# Questions about an antibody binder for AseR

The target is AseR, an HTH-type transcriptional repressor from Gammaproteobacteria, whose sequence here may be one domain of it: MDARSTVPEYEIDEPSAGFSPIVLFRALSDELRLITLLLIRRERELCVCELTEAFEVSQPKVSRHLAILRDTGLVATERRGQWVYYSINPDLPAWVLRVLDETAAHNEALIQSPLAKLGALAERSAPRCS

The starting antibody has a heavy chain (HC) and a light chain (LC), each numbered sequentially from its first residue: VH: EVQLVESGGGLVQPKGSLKLSCAASGFTFDDHGMNWVRQAPGKGLEWVARIFSKELDYVTYYADSVKDRFTISRDDSQSMLYLQMNNLKTEDTAMYYCVRMDGSYWGQGTSVTVSS VL: DIQMTQSPASLSASVGETVTITCRASGNINNQLAWFQQKQGKSPQLLVYNANNLEDGVPSRFSGSGSGTQYSLKINSLQPEDFGSYYCQHIGNIPSTFGGGTKLEIK

The predicted pose of the binder on its target:
């Protein structure tokens, strides 16, 4: 026996409702949904028009993916006037947030282009969602 | 206008089978998960089954009380939700509601009575 | 599965009173909780989603609060149309149940 291998015991959150890992990873397996979640996580909140501009894709396509993400519970919504804003559900289990944050930390290139587009929108005098 | 319309309820004997349908309109059905919820006469609401959208691989969950007897399914091309109910028991007697997963829209329900 | 314990099972109150209904989850549901109102002979209607967000068209006298395993629905200044049954549910992506319900009756 060349060397003893010990695997550290992981701390496990209290057994609870949790969050379905099957649903999580199916949600993340689409490139547009993954980048959308990472952008929302970084920007704290975004609406459909901002995402449409950032990706340069149709609004119906963005809206479809946002509806799917809402069903998973990964995003929360807030109506402000005629617009709906999306944020990462702040009450997600820590392990889910860690999956998102680790993905972001090691894959910054995924969001570079859409993030630059959002920056350009913020520099305009027009309202971001109007 | 969003509408969910259940059908297929009726009177059935114990151990019988019945298939419920729900026709959806007024929203993009394909993009939403769906639930069946039931309410026995004079009782509270009981969640029965759920099915996610195609993009989430139609993942399904069932209440323990109906597991292995009921099957939830959907036909996105027709915007239809289904509940196949097999080996029915008297405790399955209830009003059955078709519900969008976010809880925002409920049908009017279809009545199922399981009686010998 | 997550079990929801709702209390009280029934409640009598007068118009103008303030009432509170509570729900306890058997495990942390991360604010993925909804409150529903069901009037006699009607389908349920969503009041509150994500524990504390009012659905469009719901009067501001309704409010939801709580976190983790403990949640409440508060109804300030009860109106005649508020009498009926109230249910909580875990609206999450894993199996869940409704609370047992609270029947709110006019005193």
């Amino acid at each position: 026996m060349d060397a003893r291998s010990t695997v550290p015991e992981y701390e496990i959150d209290e057994p609870s409702a949790g969050f379905s890992p099957i649903v999580l990873f199916r949600a993340l397996s689409d490139e547009l949904r993954l980048i959308t979640l990472l952008l929302i996580r970084r920007e704290r909140e975004l609406c459909v028009c901002e995402l449409t501009e950032a990706f340069e894709v149709s609004q119906p396509k963005v809206s479809r993916h946002l509806a799917i993400l809402r069903d998973t519970g990964l995003v929360a919504t807030e109506r402000r006037g005629q617009w709906v804003y999306y944020s990462i559900n702040p009450d997600l289990p820590a392990w889910v947030l860690r999956v998102l944050d680790e993905t972001a930390a090691h894959n910054e290139a995924l969001i570079q282009s859409p993030l630059a587009k959002l920056g350009a929108l913020a520099e305009r005098s027009a309202p971001r969602c109007s | 206008e969003v509408q969910l319309v259940e059908s297929g309820g009726g009177l059935v004997q114990p151990k019988g089978s019945l298939k419920l349908s729900c026709a959806a309109s007024g929203f993009t059905f394909d993009d939403h998960g769906m639930n069946w919820v039931r309410q026995a006469p004079g009782k509270g609401l009981e969640w029965v089954a759920r099915i996610f959208s195609k993009e989430l691989d139609y993942v399904t969950y069932y209440a323990d009380s109906v597991k292995d007897r009921f099957t939830i399914s959907r036909d996105d091309s027709q915007s239809m939700l289904y509940l196949q109910m097999n080996n029915l028991k008297t405790e399955d007697t209830a009003m059955y509601y078709c519900v969008r997963m976010d809880g925002s829209y409920w049908g009017q329900g279809t009545s199922v009575t399981v009686s010998s | 599965d997550i079990q929801m314990t709702q209390s009280p099972a029934s409640l009598s109150a007068s118009v103008g009173e303030t009432v509170t209904i509570t729900c306890r989850a058997s495990g942390n549901i991360n604010n993925q909780l909804a409150w529903f109102q069901q009037k006699q002979g009607k389908s349920p209607q969503l009041l509150v989603y994500n524990a504390n967000n009012l659905e469009d068209g719901v009067p501001s006298r309704f409010s939801g609060s709580g976190s983790g395993t403990q949640y409440s629905l508060k109804i300030n200044s009860l109106q005649p149309e508020d009498f009926g049954s109230y249910y909580c549910q875990h609206i999450g992506n894993i199996p869940s149940t409704f609370g047992g319900g609270t029947k709110l009756e006019i005193k």

Every structure and every effect on binding described here is computed, and none has been measured in a laboratory.

## HC F to H at position 52

I wonder if you could help me understand the effect of F to H at HC position 52 on how well the binder recognises AseR. The starting design is the first baseline, meaning the best design so far. In it, F52 sits in CDR-H2 and packs on target V23.

Predicted recognition looks essentially the same, so the baseline stays as it is. H52 makes only slight contact with target V23 and D71. H is still aromatic but more polar than F, which may be why it holds V23 less firmly; the model sees little cost in that.

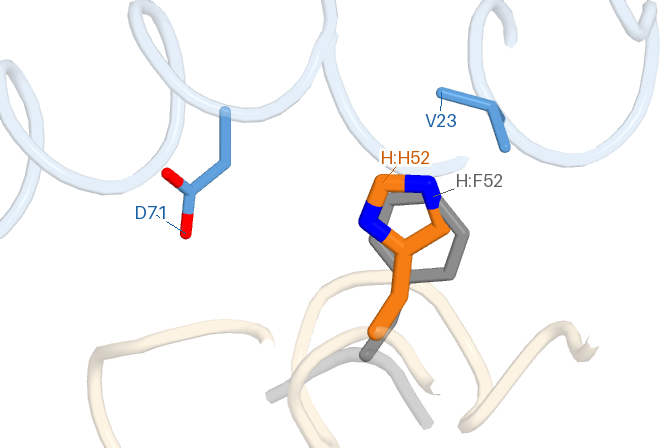
Close-up of HC F to H at position 52, with the old side chain in gray, the new one in orange and target residues V23 and D71 in blue. Only one of the repeated predictions is pictured each time, with dashes for its possible hydrogen bonds; some don't hold up in repeat predictions, and the text doesn't count them.

## HC G to R at position 33, S to E at 53, D to E at 57, and LC G to K at 27

Would you keep a variant that carries all four of these edits, or drop it? In the baseline, HC G33 makes a backbone H-bond to target D71, HC S53 lightly touches I68, and HC D57 packs on R26. LC G27, in CDR-L1, has no steady contact with the target.

Drop it; binding is predicted to suffer badly. The model finds no placement of this variant that can be trusted, so the new side chains have no contacts to describe. One possible problem is R33, which puts a large, positively charged side chain where G had none. With four edits made together, that stays a guess.

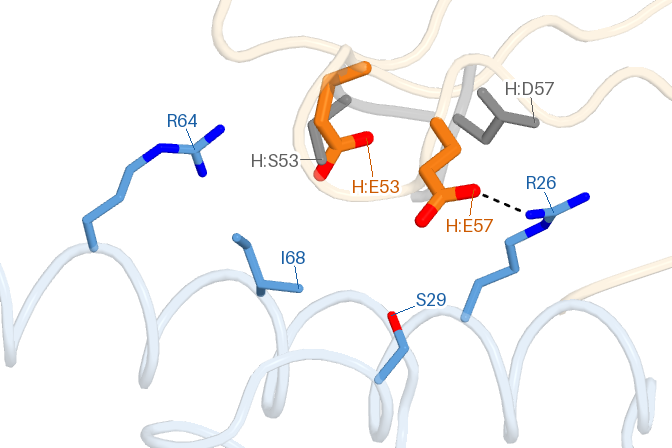
Close-up of HC D to E at position 57 and S to E at position 53, with target residues R26, S29, R64 and I68.

## HC H to N at position 32

How should the H to N variant at HC position 32 be ranked against the baseline in binding AseR? H32 is in CDR-H1, where it makes slight contact with target A67 and D71.

Above the baseline, by the model's estimate, and N32 is carried forward. N32 forms an H-bond to target R70. Elsewhere, the side chain of LC N50 gains an H-bond to the backbone of T77. The likely reason is that a polar amide suits a charged neighbour like R70, giving a definite bond in place of a loose touch.

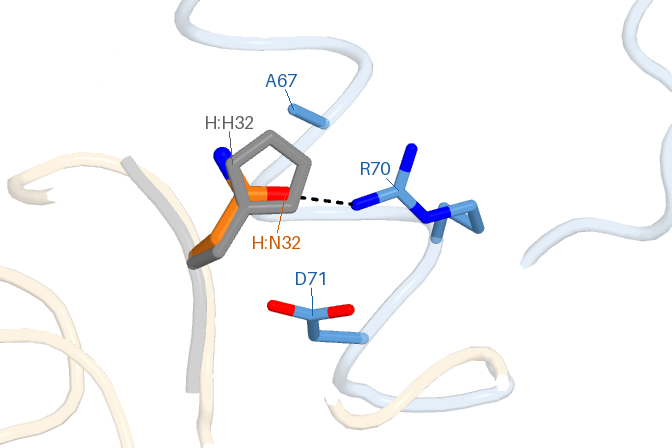
Close-up of HC H to N at position 32, with target residues A67, R70 and D71.

## HC N to S at position 32, L to F at 56, R to N at 100, and LC N to V at 30

What would you expect if these four edits were applied to the new baseline and then tested against AseR? HC N32 H-bonds to target R70, and HC L56 packs on R26, A27, I68 and T72. HC R100, in CDR-H3, sits near R70, which has the same charge. LC N30 packs on D91.

Expect much weaker binding, likely. The model again gives no reliable placement, so no new contacts can be read. F is bulkier and more rigid than L, and may fit poorly among the four residues that L56 touches. Nothing here separates that edit from the other three, and the baseline stands.

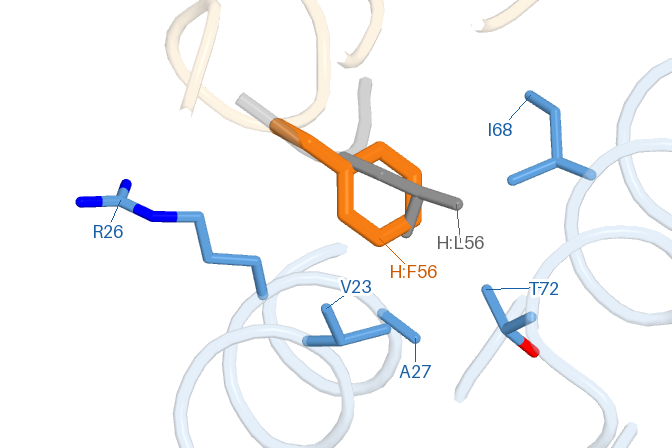
Close-up of HC L to F at position 56, with target residues V23, R26, A27, I68 and T72.

## LC I to Y at position 94

I wonder if you could also explain the effect of I to Y at LC position 94 on recognition. I94 lies in CDR-L3 and packs on target A17, G18, F19 and S20.

Predicted recognition suffers, and the baseline is unchanged. Y94 keeps only its packing on S20, and neighbouring LC N93 loses its packing on T72. This edit was made alone, so the loss belongs to it. Y is larger than I and carries a polar hydroxyl, which probably suits this mostly nonpolar stretch less well.

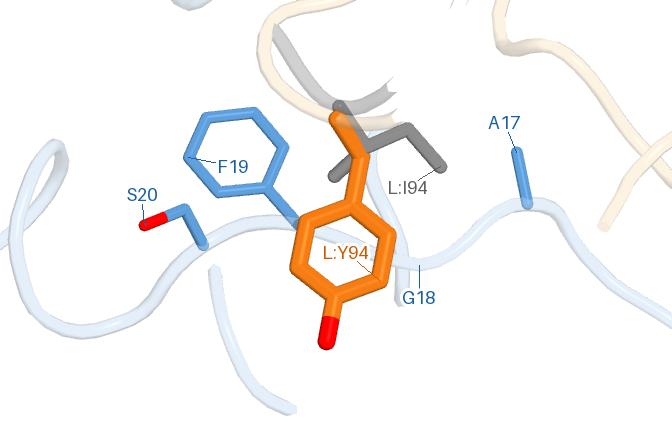
Close-up of LC I to Y at position 94, with target residues A17, G18, F19 and S20.

## LC N to W at position 30, G to L at 92, and I to Y at 94

Would you keep a variant that joins Y94 to two further light-chain edits, or drop it? In the baseline, N30 packs on target D91, G92 has no steady contact, and I94 packs on A17, G18, F19 and S20.

Drop it; binding is expected to suffer. W30 packs on S16, D91, L92 and P93 and makes a backbone H-bond to N89, while L92 packs on A17. Against that, Y94 barely meets G18 and S20, and the side chains of N50 and N93 lose H-bonds to the backbone of T77 and S20. N93 also stops packing on V23. Y94 ranks lower on its own, so it probably accounts for some of the cost.

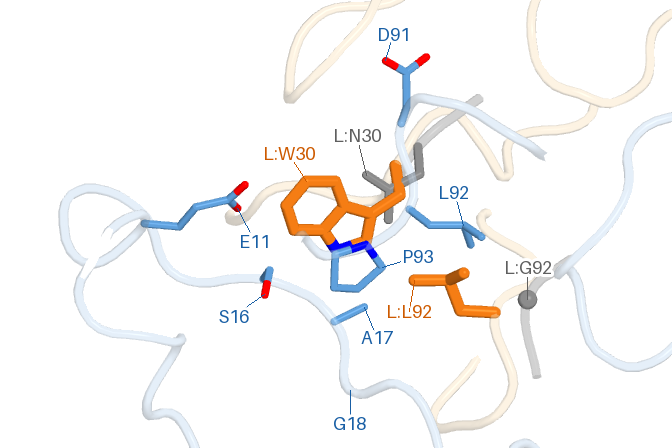
Close-up of LC N to W at position 30 and G to L at position 92, with target residues E11, S16, A17, G18, D91, L92 and P93.

## HC E to D at position 55, and LC N to K at 30 and N to L at 93

How should this three-edit variant be ranked against the baseline? HC E55 forms a salt bridge with target R33 and packs on I68, though D30, of like charge, is close by. LC N30 packs on D91. LC N93 packs on F19, V23 and T72, and its side chain H-bonds to the backbone of S20 and T72.

Below the baseline, according to the prediction. D55 keeps R33 and adds a salt bridge with R64, as does HC D31, and K30 still packs on D91. L93 packs on F19, S20 and T72 but has lost both H-bonds, since its side chain has no polar group to make them. That is a plausible cost, though the three edits can't be separated. LC I2 and I94 also lose A17, and LC N31 loses its H-bond to D91.

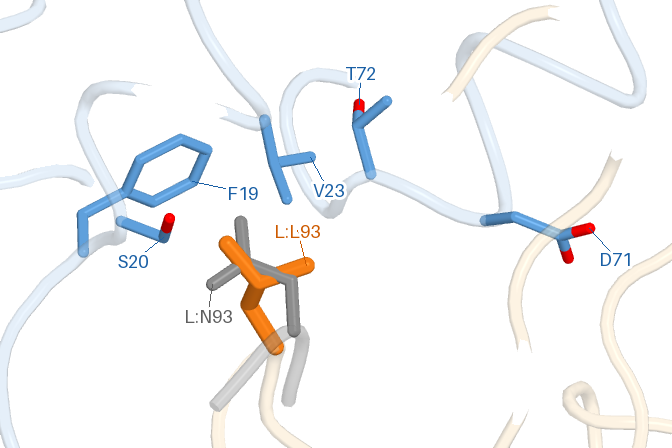
Close-up of LC N to L at position 93, with target residues F19, S20, V23, D71 and T72.

## LC Q to L at position 32, D to V at 56, and I to S at 94

What would you expect if these three light-chain edits were applied to the baseline and then tested? Q32 only grazes target G73 and N89, D56 packs on R79, and I94 packs on A17, G18, F19 and S20.

Expect weaker binding, probably. L32 grazes the same two residues as before. V56 hardly meets R79, and S94 hardly meets G18, while N93 loses T72. HC D31 and E55 both gain salt bridges with R64, yet the variant still ranks lower. Replacing D56 removes a negative charge beside a positive R79, which may be part of the loss, but the edits came as a set.

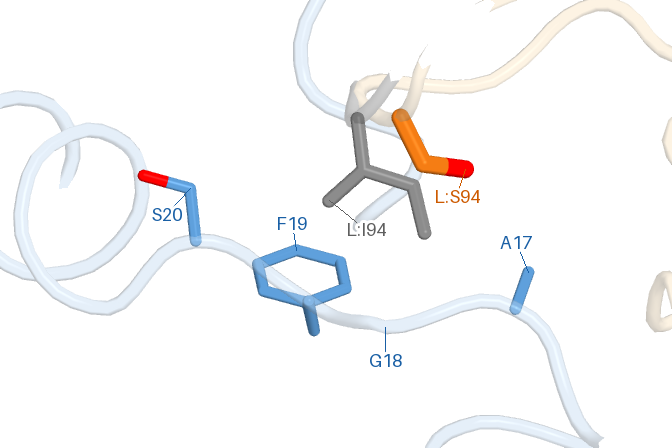
Close-up of LC I to S at position 94, with target residues A17, G18, F19 and S20.

## HC N to Y at position 32 and S to A at 104, and LC G to H at 92

Could you help me understand what these three edits do to recognition? HC N32 H-bonds to target R70. HC S104 and LC G92 have no steady contact with the target.

Predicted recognition suffers heavily, and the baseline holds. The model offers no dependable placement for this variant, so there are no contacts to explain the drop or to show which edit matters most. What can be said is that Y32 arrives in a set that fails to keep the predicted complex together.

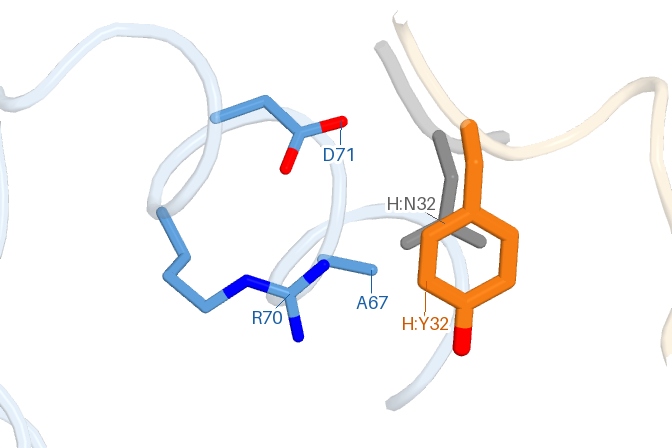
Close-up of HC N to Y at position 32, with target residues A67, R70 and D71.

## HC L to M at position 56 and M to F at 101, and LC N to F at 28 and Y to A at 49

Keep this four-edit variant or drop it? HC L56 packs on target R26, A27, I68 and T72, and HC M101 packs on D71. LC N28 shares a backbone-to-backbone H-bond with A17, and LC Y49 lightly touches T77, E78 and R79.

Drop it; the model expects binding to be far weaker. Oddly, M56 keeps all its old neighbours and adds V23, F101 still packs on D71, and F28 keeps its H-bond while packing on E14, P15 and S16. HC E55 even gains a salt bridge with R64. A49 touches nothing, HC D102 stops packing on R70, and LC I94 loses A17. These losses look too small to explain so large a fall.

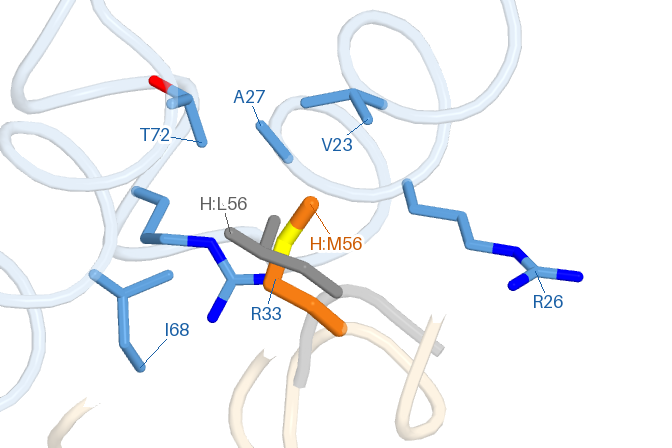
Close-up of HC L to M at position 56, with target residues V23, R26, A27, R33, I68 and T72.

## HC N to L at position 32 and D to N at 57, and LC N to D at 28 and I to V at 94

Where should this variant rank against the baseline? HC N32 H-bonds to target R70, and HC D57 packs on R26. LC N28 has its backbone H-bond with A17, and LC I94 packs on A17, G18, F19 and S20.

Far below the baseline, by prediction. The whole binder shifts on the target. L32 only brushes A67, R70 and D71, D28 loses its H-bond, and V94 packs on P15 instead. N57 still packs on R26, and HC D31 gains a salt bridge with R64, but HC D102 and LC I2 lose their packing on R70 and A17. L32 can't H-bond to R70, which may contribute, though the shift blurs any single cause.

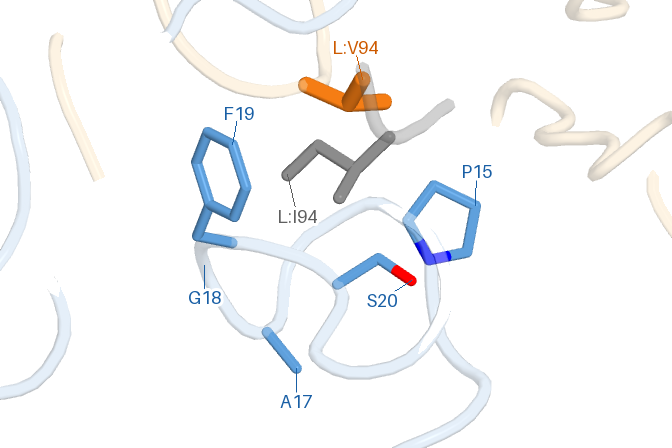
Close-up of LC I to V at position 94, with target residues P15, A17, G18, F19 and S20.

## HC D to F at position 31 and R to K at 100, and LC N to L at 30

What would you expect if these three edits were made together? HC D31 packs on target R64, HC R100 sits near like-charged R70, and LC N30 packs on D91.

Expect weaker binding, likely. All three new residues stay beside the same neighbours, and K100 keeps the like charge near R70. The visible losses are elsewhere on the light chain: N31 gives up its H-bond to D91, the side chain of N93 its H-bond to the backbone of S20, and I94 its packing on S20. F31 also removes a negative charge next to positive R64, which may hurt, but no edit is tested alone here.

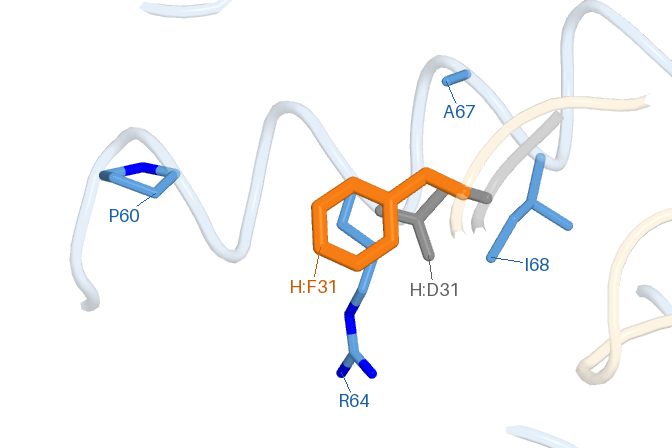
Close-up of HC D to F at position 31, with target residues P60, R64, A67 and I68.

## LC N to W at position 30

I wonder what N to W at LC position 30 does to recognition when it is the only edit. In the baseline, N30 packs on target D91.

Predicted recognition suffers, so N30 stays. Yet W30 packs on A17, D91, L92 and P93 and makes a backbone H-bond to N89. The one listed loss is that I94 no longer packs on A17. Large W may be taking that place, but the contacts don't fully explain the result.

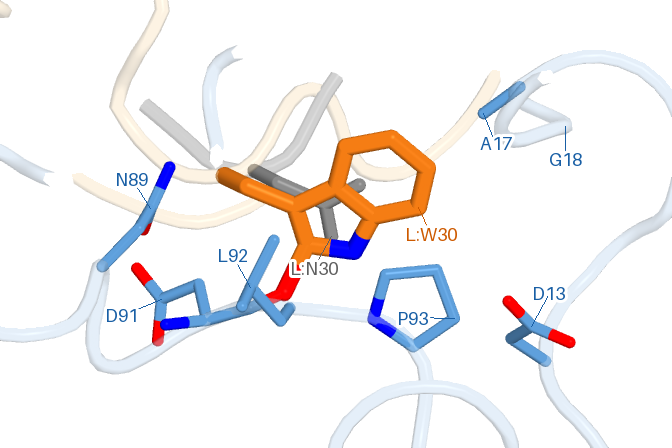
Close-up of LC N to W at position 30, with target residues D13, A17, G18, N89, D91, L92 and P93.

## HC N to R at position 32, D to G at 57 and G to S at 103, and LC P to Y at 95

Would you keep this four-edit variant or drop it? HC N32 H-bonds to target R70, and HC D57 packs on R26. HC G103 and LC P95 have no steady contact with the target.

Keep it; binding is predicted to improve, and all four edits join the baseline. R32 forms a salt bridge with D71, although it also sits near like-charged R70. G57 barely touches R26, and S103 and Y95 touch nothing. HC D31 gains a salt bridge with R64, V59 packs on I22, and Y61 packs on S20, while D102 loses its salt bridge with R70. The opposite charges of R32 and D71 are a likely help, but the gain belongs to the set.

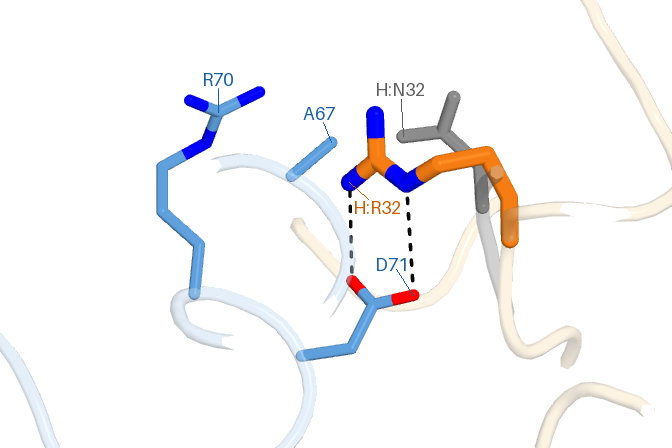
Close-up of HC N to R at position 32, with target residues A67, R70 and D71.

## HC G to W at position 57

How should G to W at HC position 57 be ranked against this new baseline? G57 barely touches target R26, and nearby V59 packs on I22.

Far below the baseline, in the model's view. W57 does pack on R26, but V59 loses I22. As the only edit, W57 is responsible for the fall. Its bulk probably disturbs this part of CDR-H2, where G takes up almost no room.

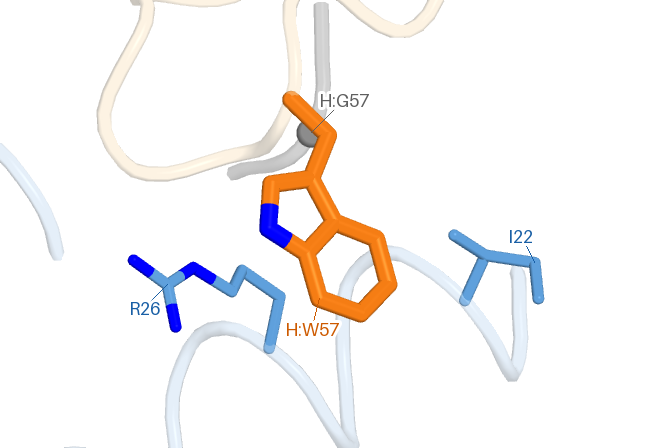
Close-up of HC G to W at position 57, with target residues I22 and R26.

## HC E to D at position 55, and LC N to W at 30 and Q to R at 32

What would you expect if these three edits were applied to the baseline and then tested? HC E55 forms salt bridges with target R33 and R64, packs on I68 and makes a backbone H-bond to R26. LC N30 packs on D91, and its side chain H-bonds to the backbone there. LC Q32 only grazes G73 and N89.

Expect stronger binding, probably; the three edits are carried forward. D55 keeps both salt bridges and I68. W30 packs on A17, F19, D91, L92 and P93, with a backbone H-bond to N89. The side chain of R32 H-bonds to the backbone of R70 and D71 and packs on G73. R is longer than Q and rich in polar groups, so it may account for some of the gain, but the edits aren't separated.

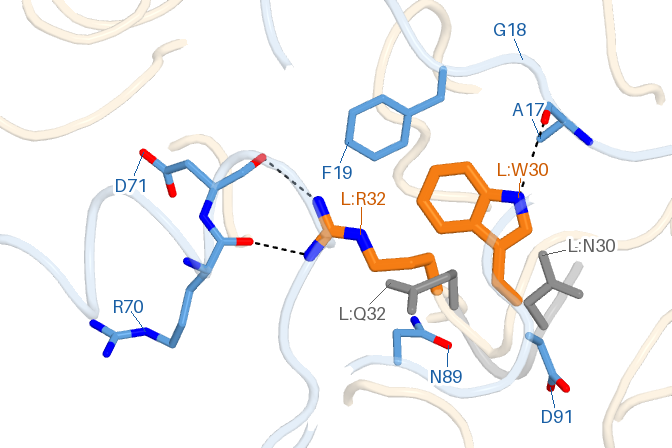
Close-up of LC N to W at position 30 and Q to R at position 32, with target residues A17, G18, F19, R70, D71, N89 and D91.

## LC W to S at position 30

Can you help me understand the effect of W to S at LC position 30 on recognition? W30 packs on target A17, F19, D91, L92 and P93 and makes a backbone H-bond to N89.

Predicted recognition looks essentially the same, and the baseline keeps W30. S30 packs on D91 and H-bonds to N89. LC N28 loses its backbone H-bond with A17 and its packing on S16, and LC R32 loses its H-bond to the backbone of R70. The contacts don't show what offsets these losses.

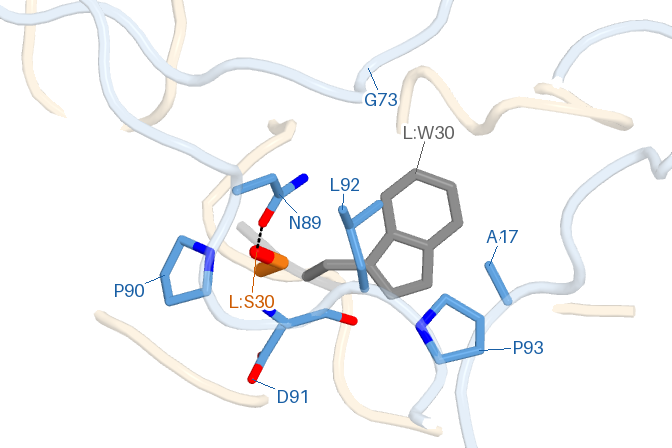
Close-up of LC W to S at position 30, with target residues A17, G73, N89, P90, D91, L92 and P93.

## Which design comes out best?

The best is the variant that brought in HC D55, LC W30 and LC R32, on top of HC R32, G57 and S103 and LC Y95. It is predicted to bind far better than the starting design: VH: EVQLVESGGGLVQPKGSLKLSCAASGFTFDDRGMNWVRQAPGKGLEWVARIFSKDLGYVTYYADSVKDRFTISRDDSQSMLYLQMNNLKTEDTAMYYCVRMDSSYWGQGTSVTVSS VL: DIQMTQSPASLSASVGETVTITCRASGNIWNRLAWFQQKQGKSPQLLVYNANNLEDGVPSRFSGSGSGTQYSLKINSLQPEDFGSYYCQHIGNIYSTFGGGTKLEIK

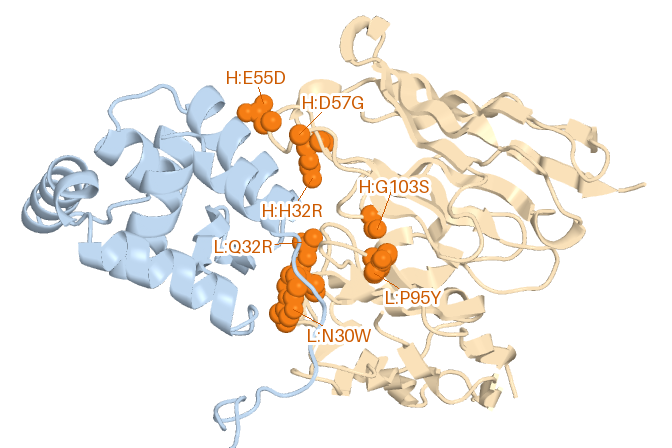
The whole final complex, with the target in pale blue, the binder in pale orange and the side chains that differ from the start as orange spheres.

## What does AseR want from a binder?

The predictions favor acidic side chains facing target R33 and R64. HC D31 and position 55 fill that role, and at 55 both E and D keep the salt bridges. HC 32 favors a polar or charged side chain that reaches R70 or D71: N gains on its own and R gains within a set, while S, Y and L appear only in sets that lose.

HC 57 favors something small. G is carried in a winning set, and W there is clearly worse. HC 56 is best left as L, since F and M both come in losing sets, while HC 52 accepts F or H.

On the light chain, position 94 favors I. Y loses there on its own, and S and V lose in company. N93 is worth keeping for its H-bonds to the target's backbone, with the doubt that L93 was never tried alone. R at LC 32 looks promising for a similar reason. LC 30 depends on its surroundings: W loses alone in an earlier baseline, sits in a winning set later, and then ranks level with S.

What to avoid, then, is bulk at HC 57 and Y at LC 94. More contact isn't enough by itself, as W at LC 30 first showed.